# Mutating a minibinder against a bS18 acetyltransferase

The target is [ribosomal protein bS18]-alanine N-acetyltransferase from Methylococcales.

Target sequence: METTDIDAVLALEQTVYKYPWTRGILVDCMIVPGYTCWVCEDEHDVFGYAILAVGIDEAHIMNLCVSPDAQGAGWGARLLDKIIATAREKKIVDTLLLEVRKTNKPAIALYKKYGFKKIGERKAYYPSENGREDAVMFALPVS

Starting minibinder: NPHRLHMYEFVFNLRSGIRIRIMARITDAQGERLLRELRRALPDMGPADVEVWRDGELLKTVQMN

This is the structural model for those sequences.
């Protein structure tokens, strides 16, 4: 992962989220072995990215972010569909995991449409305007 | 050394002009497996070719149909 990719990912994330990840968090996710980073771009603009942490039996979608214009073109669903298809290779993992803000209704609806099932919550996981916000945890069997 | 990790990058050049770059620090064996699965997973997006990069060097370009 190049430094300029991190800058472009941060810029995109700041257009989408009130509380984007810090540079340090993104650097850690991108240089630690077992991470797979997806970057979607046209010409010179990054319009989408995803970070997948691959373990022994499970992979974790750490983030999935697309610009508002790309969301209107269905790129969120397209990217998720390809991540799931990739994970279904028998030798990668058995389960995909993700966390999402409890209040992110569009993302929750998308994940449920793809067959993700709620498996729990993480209290105060995300930063929020009034402190911290809970995350809902989802799992999808892919074996 | 089959356990050595390399910085792999797979660049899918779509006919629309969109590029999808996938980067992972993985072994050569994992790189071959990942390329195979990515080729299966991405053909409906219309890629023209896939470039495989390893530690900053272009290893090969595979044509997609």

All structures and binding outcomes here are computer predictions, not measurements.

## Trial 1: A24V

The starting design is the first incumbent, the best design so far. Its Ala24, on the second strand, rests against the target's Thr36. What does A24V do?

Prediction: Affinity is expected to stay about the same, and alanine is kept. Valine meets the same threonine, so its extra methyl groups appear to fit without finding a new partner.

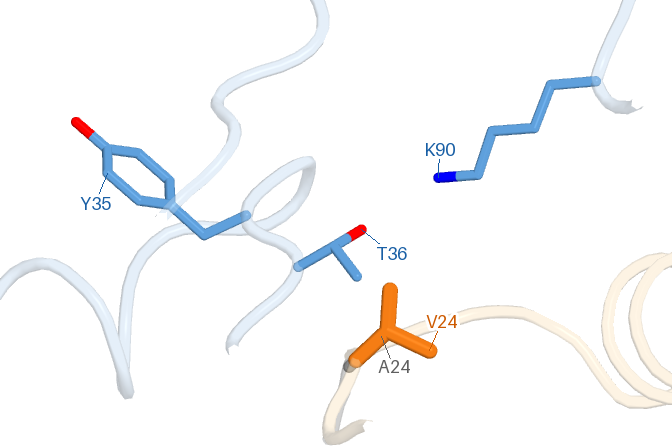
A24V near target Tyr35, Thr36 and Lys90, with the old side chain gray, the new one orange and target residues blue. Here and below, any dashes link polar atoms that lie close in one sampled model; a bond that most other predictions lack is treated as absent in the text.

## Trial 2: R19K

Binder Arg19, also on the second strand, holds target Glu41 through a backbone hydrogen bond and a salt bridge. How does R19K fare?

Prediction: The predicted gain is large, and this variant becomes the incumbent. Lys19 keeps the backbone bond but loses the salt bridge. On the binder's helix, Arg40 gains a salt bridge with target Glu89, and Leu42 moves from target Lys82 to Trp38. Better seating of the helix may account for the gain, though the link to position 19 is unclear.

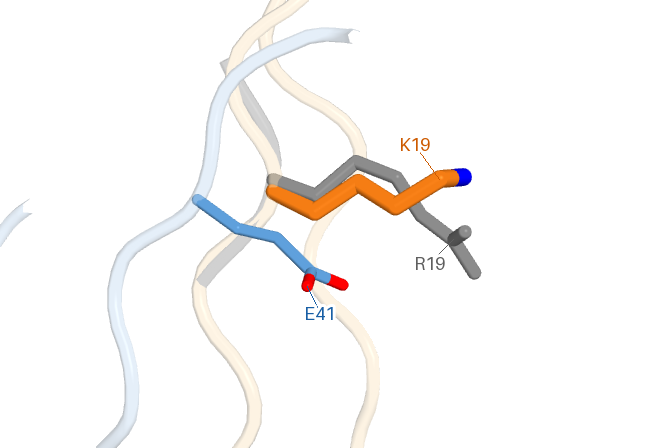
R19K beside target Glu41.

## Trial 3: D44N

Asp44, on the binder's helix, forms a salt bridge with target Lys82 but also lies near the like-charged Asp81. What follows when D44N removes its charge?

Prediction: A large predicted loss follows, and Asp44 stays. The variant cannot be placed reliably on the target. Since asparagine is similar in size, the attraction to Lys82 probably matters more than any repulsion from Asp81.

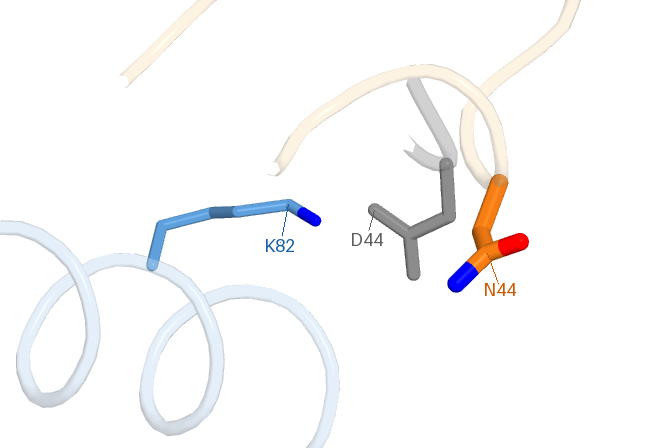
D44N beside target Lys82.

## Trial 4: R33E

Arg33 sits on the binder's helix and has no consistent contact with the target. Does the charge reversal R33E matter?

Prediction: It is expected to enhance affinity and is carried forward. Glu33 has no lasting contact either, but binder Glu37, a helical turn away, gains a salt bridge with target Lys90. Perhaps removing a nearby positive charge frees Glu37 to pair with the lysine.

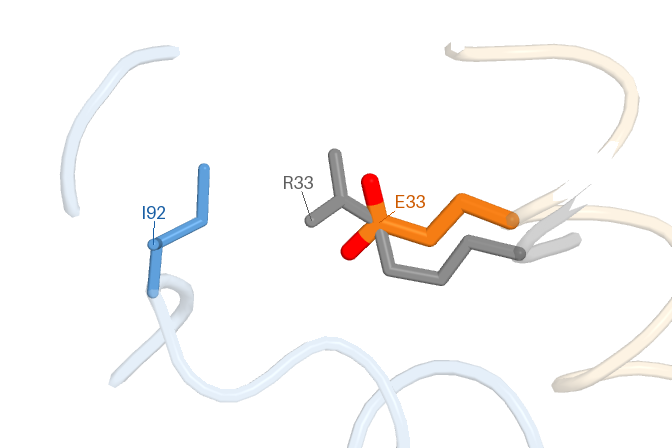
R33E with target Ile92.

## Trial 5: K19E and P43A

Binder Lys19 makes a backbone hydrogen bond to target Glu41, while Pro43, in the helix, has no regular target partner. What happens with K19E and P43A together?

Prediction: The pair gives a predicted gain, and both mutations join the incumbent. Glu19 retains the backbone bond despite bringing a like charge near Glu41. Ala43 makes no lasting contact, and binder Asp44 no longer sits close to target Asp81. Alanine generally suits a helix better than proline and may help position Asp44, but neither mutation can be credited alone.

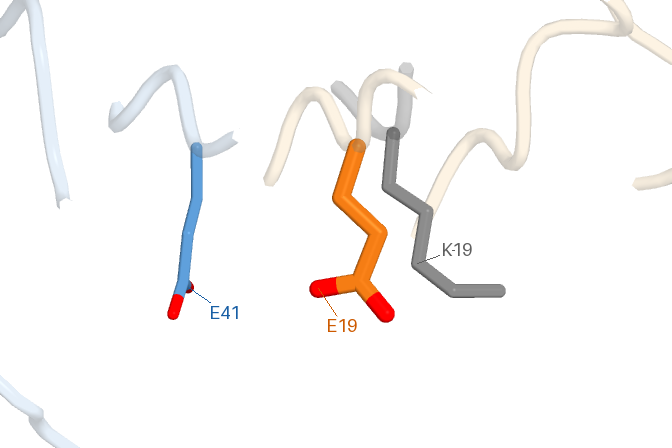
K19E beside target Glu41.

## Trial 6: G17H

Gly17, at the start of the binder's second strand, only grazes target Glu41 and Asp42. What comes of adding a side chain with G17H?

Prediction: Predicted binding is essentially unchanged, so glycine remains. Histidine brushes the same residues and Glu43 without engaging them firmly, which suggests that this position lies at the margin of the interface.

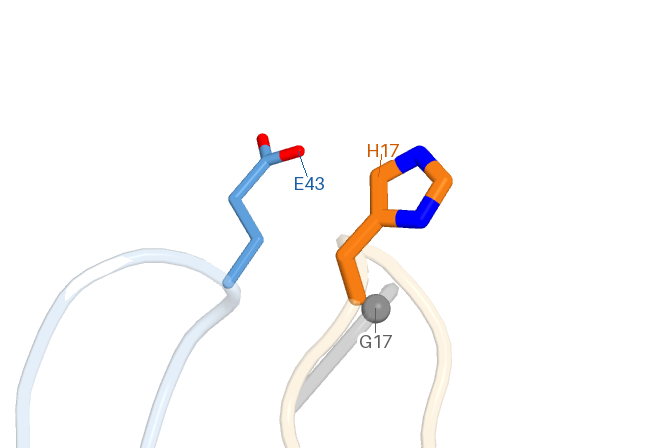
G17H near target Glu43.

## Trial 7: E37Q and M45F

Binder Glu37 lies against target Glu89 and Lys90, forming a salt bridge with the lysine. Binder Met45 packs against target Trp75 and Lys82. How do E37Q and M45F affect binding?

Prediction: Together they are expected to reduce affinity, and neither is kept. Gln37 trades the salt bridge for a hydrogen bond to the backbone of Glu89. Phe45 keeps methionine's partners and adds target Arg78. However, binder Ile20, Leu38 and Arg40 lose their packing against target Trp38, Thr86 and Glu89, respectively. The missing charge, the bulkier ring or both may unsettle the helix.

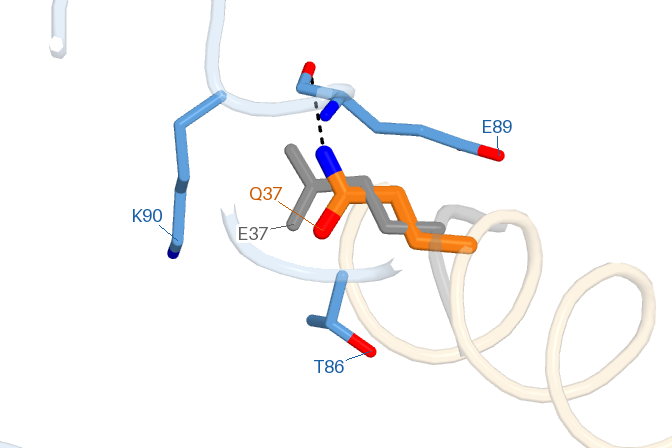
E37Q with target Thr86, Glu89 and Lys90.

## Trial 8: R25I

Arg25, on the binder's second strand, leans against target Met30. What is the effect of the nonpolar substitution R25I?

Prediction: The result is a predicted loss, so Arg25 stays. Isoleucine packs against target Ile31 and Pro33 and makes a backbone hydrogen bond to Gly34, but both it and binder Met7 lose touch with Met30. The new contacts apparently do not make up for leaving that methionine.

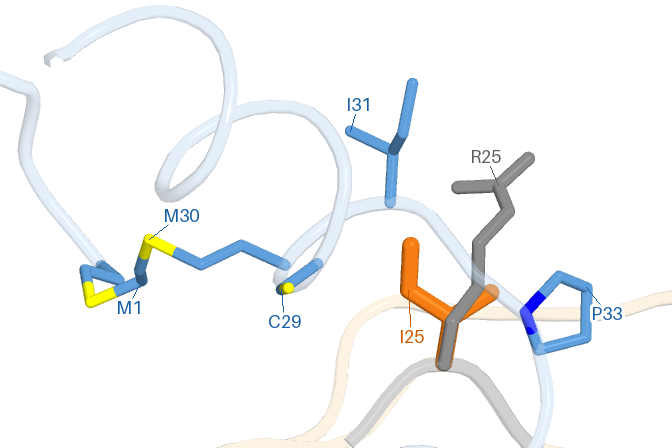
R25I with target Met1, Cys29, Met30, Ile31 and Pro33.

## Trial 9: L34M and L38R

On the binder's helix, Leu34 lightly touches target Thr86 and Lys90, and Leu38 sits against target Trp38 and Thr86. How does the combination of L34M and L38R compare?

Prediction: It brings a predicted loss and is dropped. Met34 has no stable contact, while Arg38 keeps leucine's partners. Binder Ile20 loses target Trp38, Ala41 loses Ala85, and the salt bridge from binder Glu37 to Lys90 breaks. A long, charged side chain may fit poorly beside the tryptophan, although L34M could also contribute.

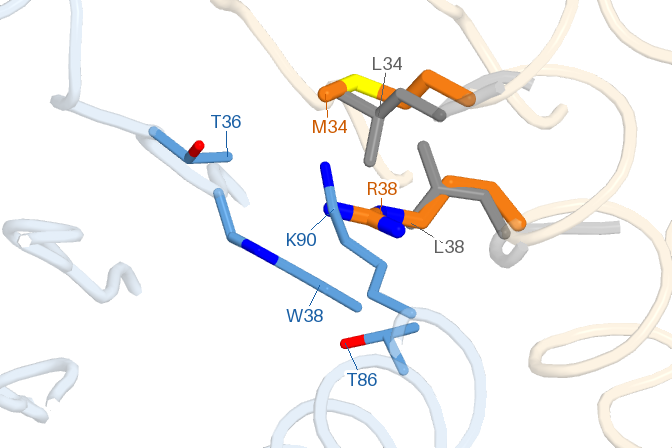
L38R and L34M with target Thr36, Trp38, Thr86 and Lys90.

## Trial 10: L38F

L38F puts an aromatic ring in place of the binder leucine that contacts target Trp38 and Thr86. What is the outcome?

Prediction: This mutation is expected to reduce affinity, and leucine is retained. Phe38 touches Thr86 but not Trp38. Binder Ile20 and Ala41 again lose their packing against Trp38 and Ala85, and Glu37 packs no longer against Lys90. The similar losses with arginine and phenylalanine suggest that this space is too tight for larger side chains, whatever their polarity.

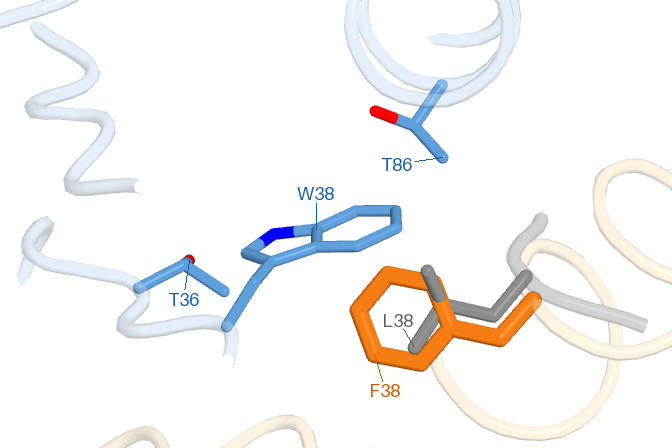
L38F with target Thr36, Trp38 and Thr86.

## Trial 11: M7S and R21Q

Met7, on the binder's first strand, contacts target Cys29 and Met30. Binder Arg21 makes a backbone hydrogen bond to target Val39 and a salt bridge with Glu41. What do M7S and R21Q do together?

Prediction: They cause a large predicted loss, and the incumbent stands. Ser7 has no lasting hold on the target. Gln21 preserves the backbone bond but offers Glu41 only a neutral hydrogen bond. Lost nonpolar packing and lost charge pairing are both plausible causes, and this trial cannot separate them.

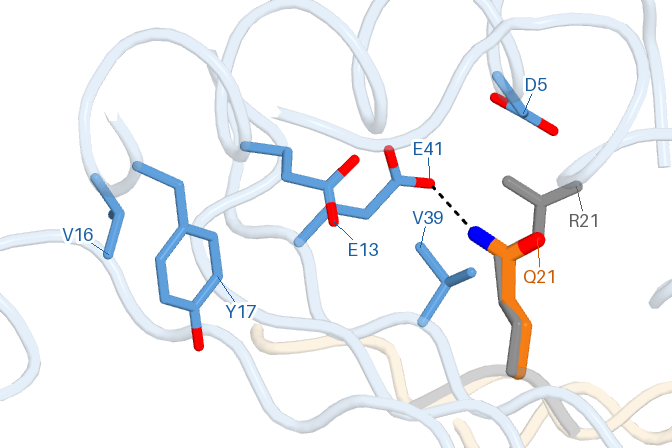
R21Q with target Asp5, Glu13, Val16, Tyr17, Val39 and Glu41.

## Trial 12: L5V and R25Q

Leu5, in a binder loop, touches target Pro33, and binder Arg25 rests on target Met30. Where do L5V and R25Q leave the design?

Prediction: Expected affinity is about level, and neither mutation is adopted. Val5 falls out of contact, while Gln25 donates a hydrogen bond to the backbone of Met30. Unless the two effects cancel, the Pro33 contact seems dispensable, and staying with Met30 may matter more than a charge at position 25.

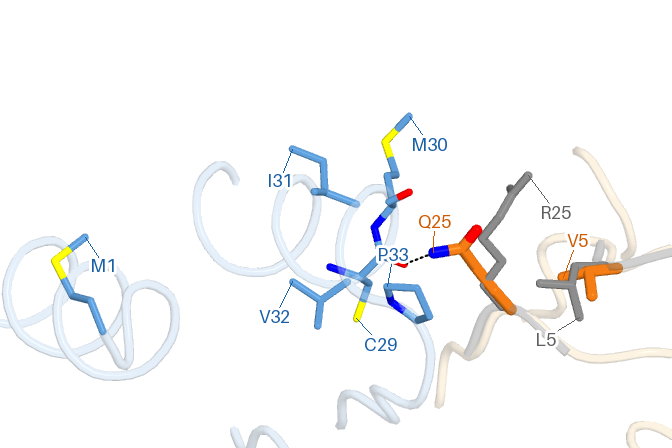
R25Q and L5V with target Met1, Cys29, Met30, Ile31, Val32 and Pro33.

## Trial 13: I22M

Ile22, on the binder's second strand, packs against target Trp38. How does the longer, unbranched side chain of I22M perform?

Prediction: The predicted loss is large, so Ile22 is kept. Methionine reaches both Trp38 and Thr36, and binder Leu34 gains contact with target Lys90, but Glu37 loses its salt bridge to that lysine. Isoleucine's compact, branched shape may better support the strand and the neighboring helix.

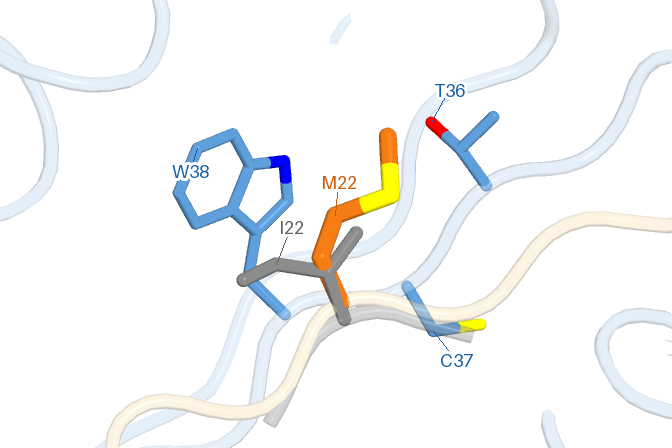
I22M with target Thr36, Cys37 and Trp38.

## Trial 14: I22V and M23Q

Next to binder Ile22 and its Trp38 contact, Met23 packs against target Leu26 and Val39 and makes a backbone hydrogen bond to Cys37. What results from I22V with M23Q?

Prediction: The pair is expected to reduce affinity and is set aside. Val22 still meets Trp38. Gln23 keeps the backbone bond but exchanges nonpolar packing for a hydrogen bond to target Asp5, which binder Glu9 now approaches with a like charge. Binder Leu38 loses Thr86, and Leu42 loses Trp38. Both mutations remove nonpolar bulk, so either could be responsible.

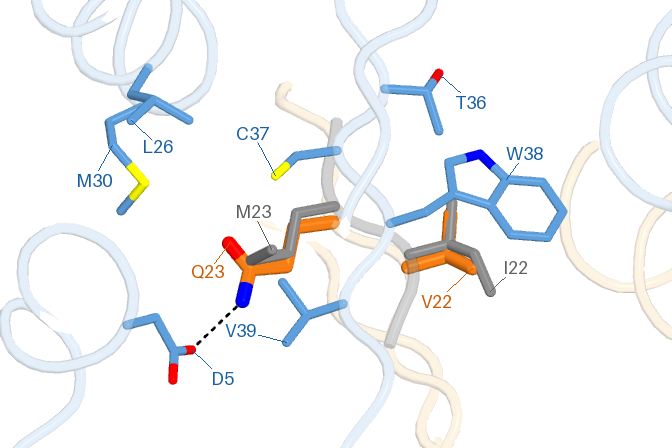
M23Q and I22V with target Asp5, Leu26, Met30, Thr36, Cys37, Trp38 and Val39.

## Trial 15: M45R

Binder Met45 lies against target Trp75 and Lys82. What happens when M45R introduces a charge there?

Prediction: There is a large predicted loss, with no dependable bound arrangement, and methionine stays. Arginine would place a positive charge near target Lys82 and Arg78, so repulsion is a likely explanation, perhaps along with poorer packing against Trp75.

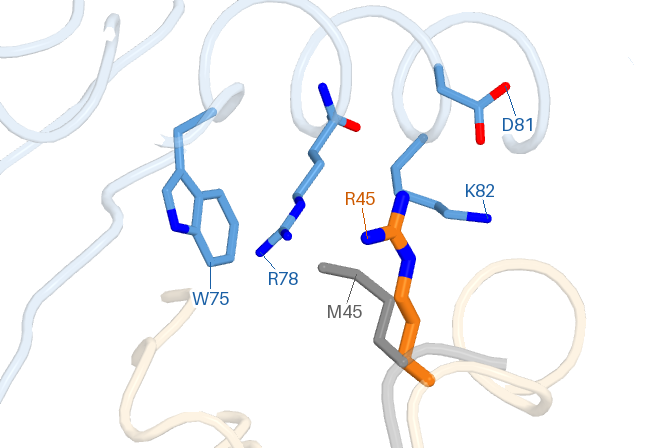
M45R overlaid on the incumbent's pose, with target Trp75, Arg78, Asp81 and Lys82.

## Trial 16: E19V

Binder Glu19 is hydrogen-bonded through its backbone to target Glu41, with their negative charges close together. What does E19V change?

Prediction: Computed binding is much the same, and Glu19 remains. Valine keeps the backbone bond and packs against Glu41, so the repulsion it removes was probably minor. That bond persists with every residue tried here and appears to need no particular side-chain charge.

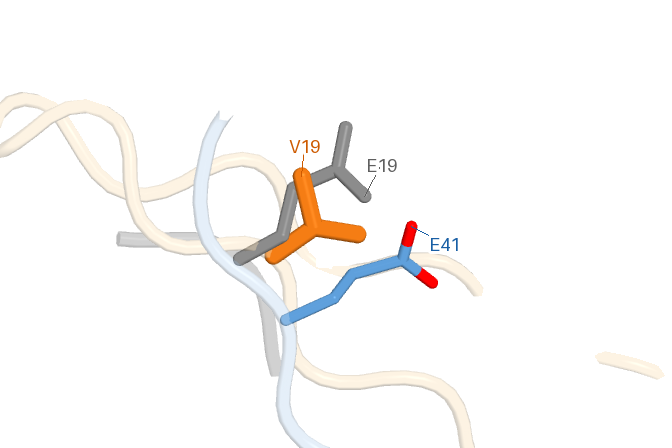
E19V beside target Glu41.

## What this target wants from a binder

The best design differs from the start by R19E, R33E and P43A. It shows a large predicted gain overall, and its interface is modelled with confidence.

Final sequence: NPHRLHMYEFVFNLRSGIEIRIMARITDAQGEELLRELRRALADMGPADVEVWRDGELLKTVQMN

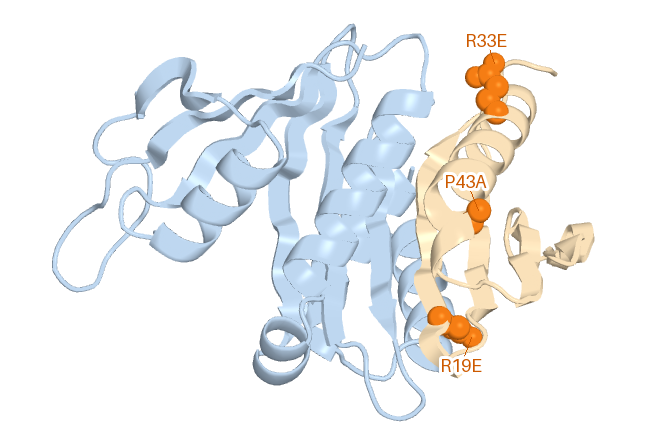
The final complex, with the target pale blue, the binder pale orange and side chains that differ from the start as orange spheres.

The predictions favor a binder strand that pairs with the target's strand, using backbone hydrogen bonds from positions 19, 21 and 23 to Glu41, Val39 and Cys37. Around it they favor closely fitted nonpolar side chains: binder Ile20, Ile22, Leu38 and Leu42 against target Trp38, and Ile18, Ile20 and Met45 against Trp75. Binder Met7 against Cys29 and Met30, and Met23 against Leu26 and Val39, also look worth keeping, though each was changed only as part of a pair.

Among charged contacts, binder Asp44 with target Lys82 has the most direct support. The favored design also pairs binder Glu37 with Lys90, Arg40 with Glu89 and Arg21 with Glu41, and prefers glutamate to arginine at position 33. Positions 17 and 24 tolerate the substitutions tried, and position 19 accepts glutamate and valine about equally.

The predictions disfavor neutralizing Asp44, placing a positive charge at 45, enlarging Leu38, lengthening Ile22 and drawing position 25 away from Met30. An added contact is no assurance of a predicted gain, especially when established contacts give way elsewhere.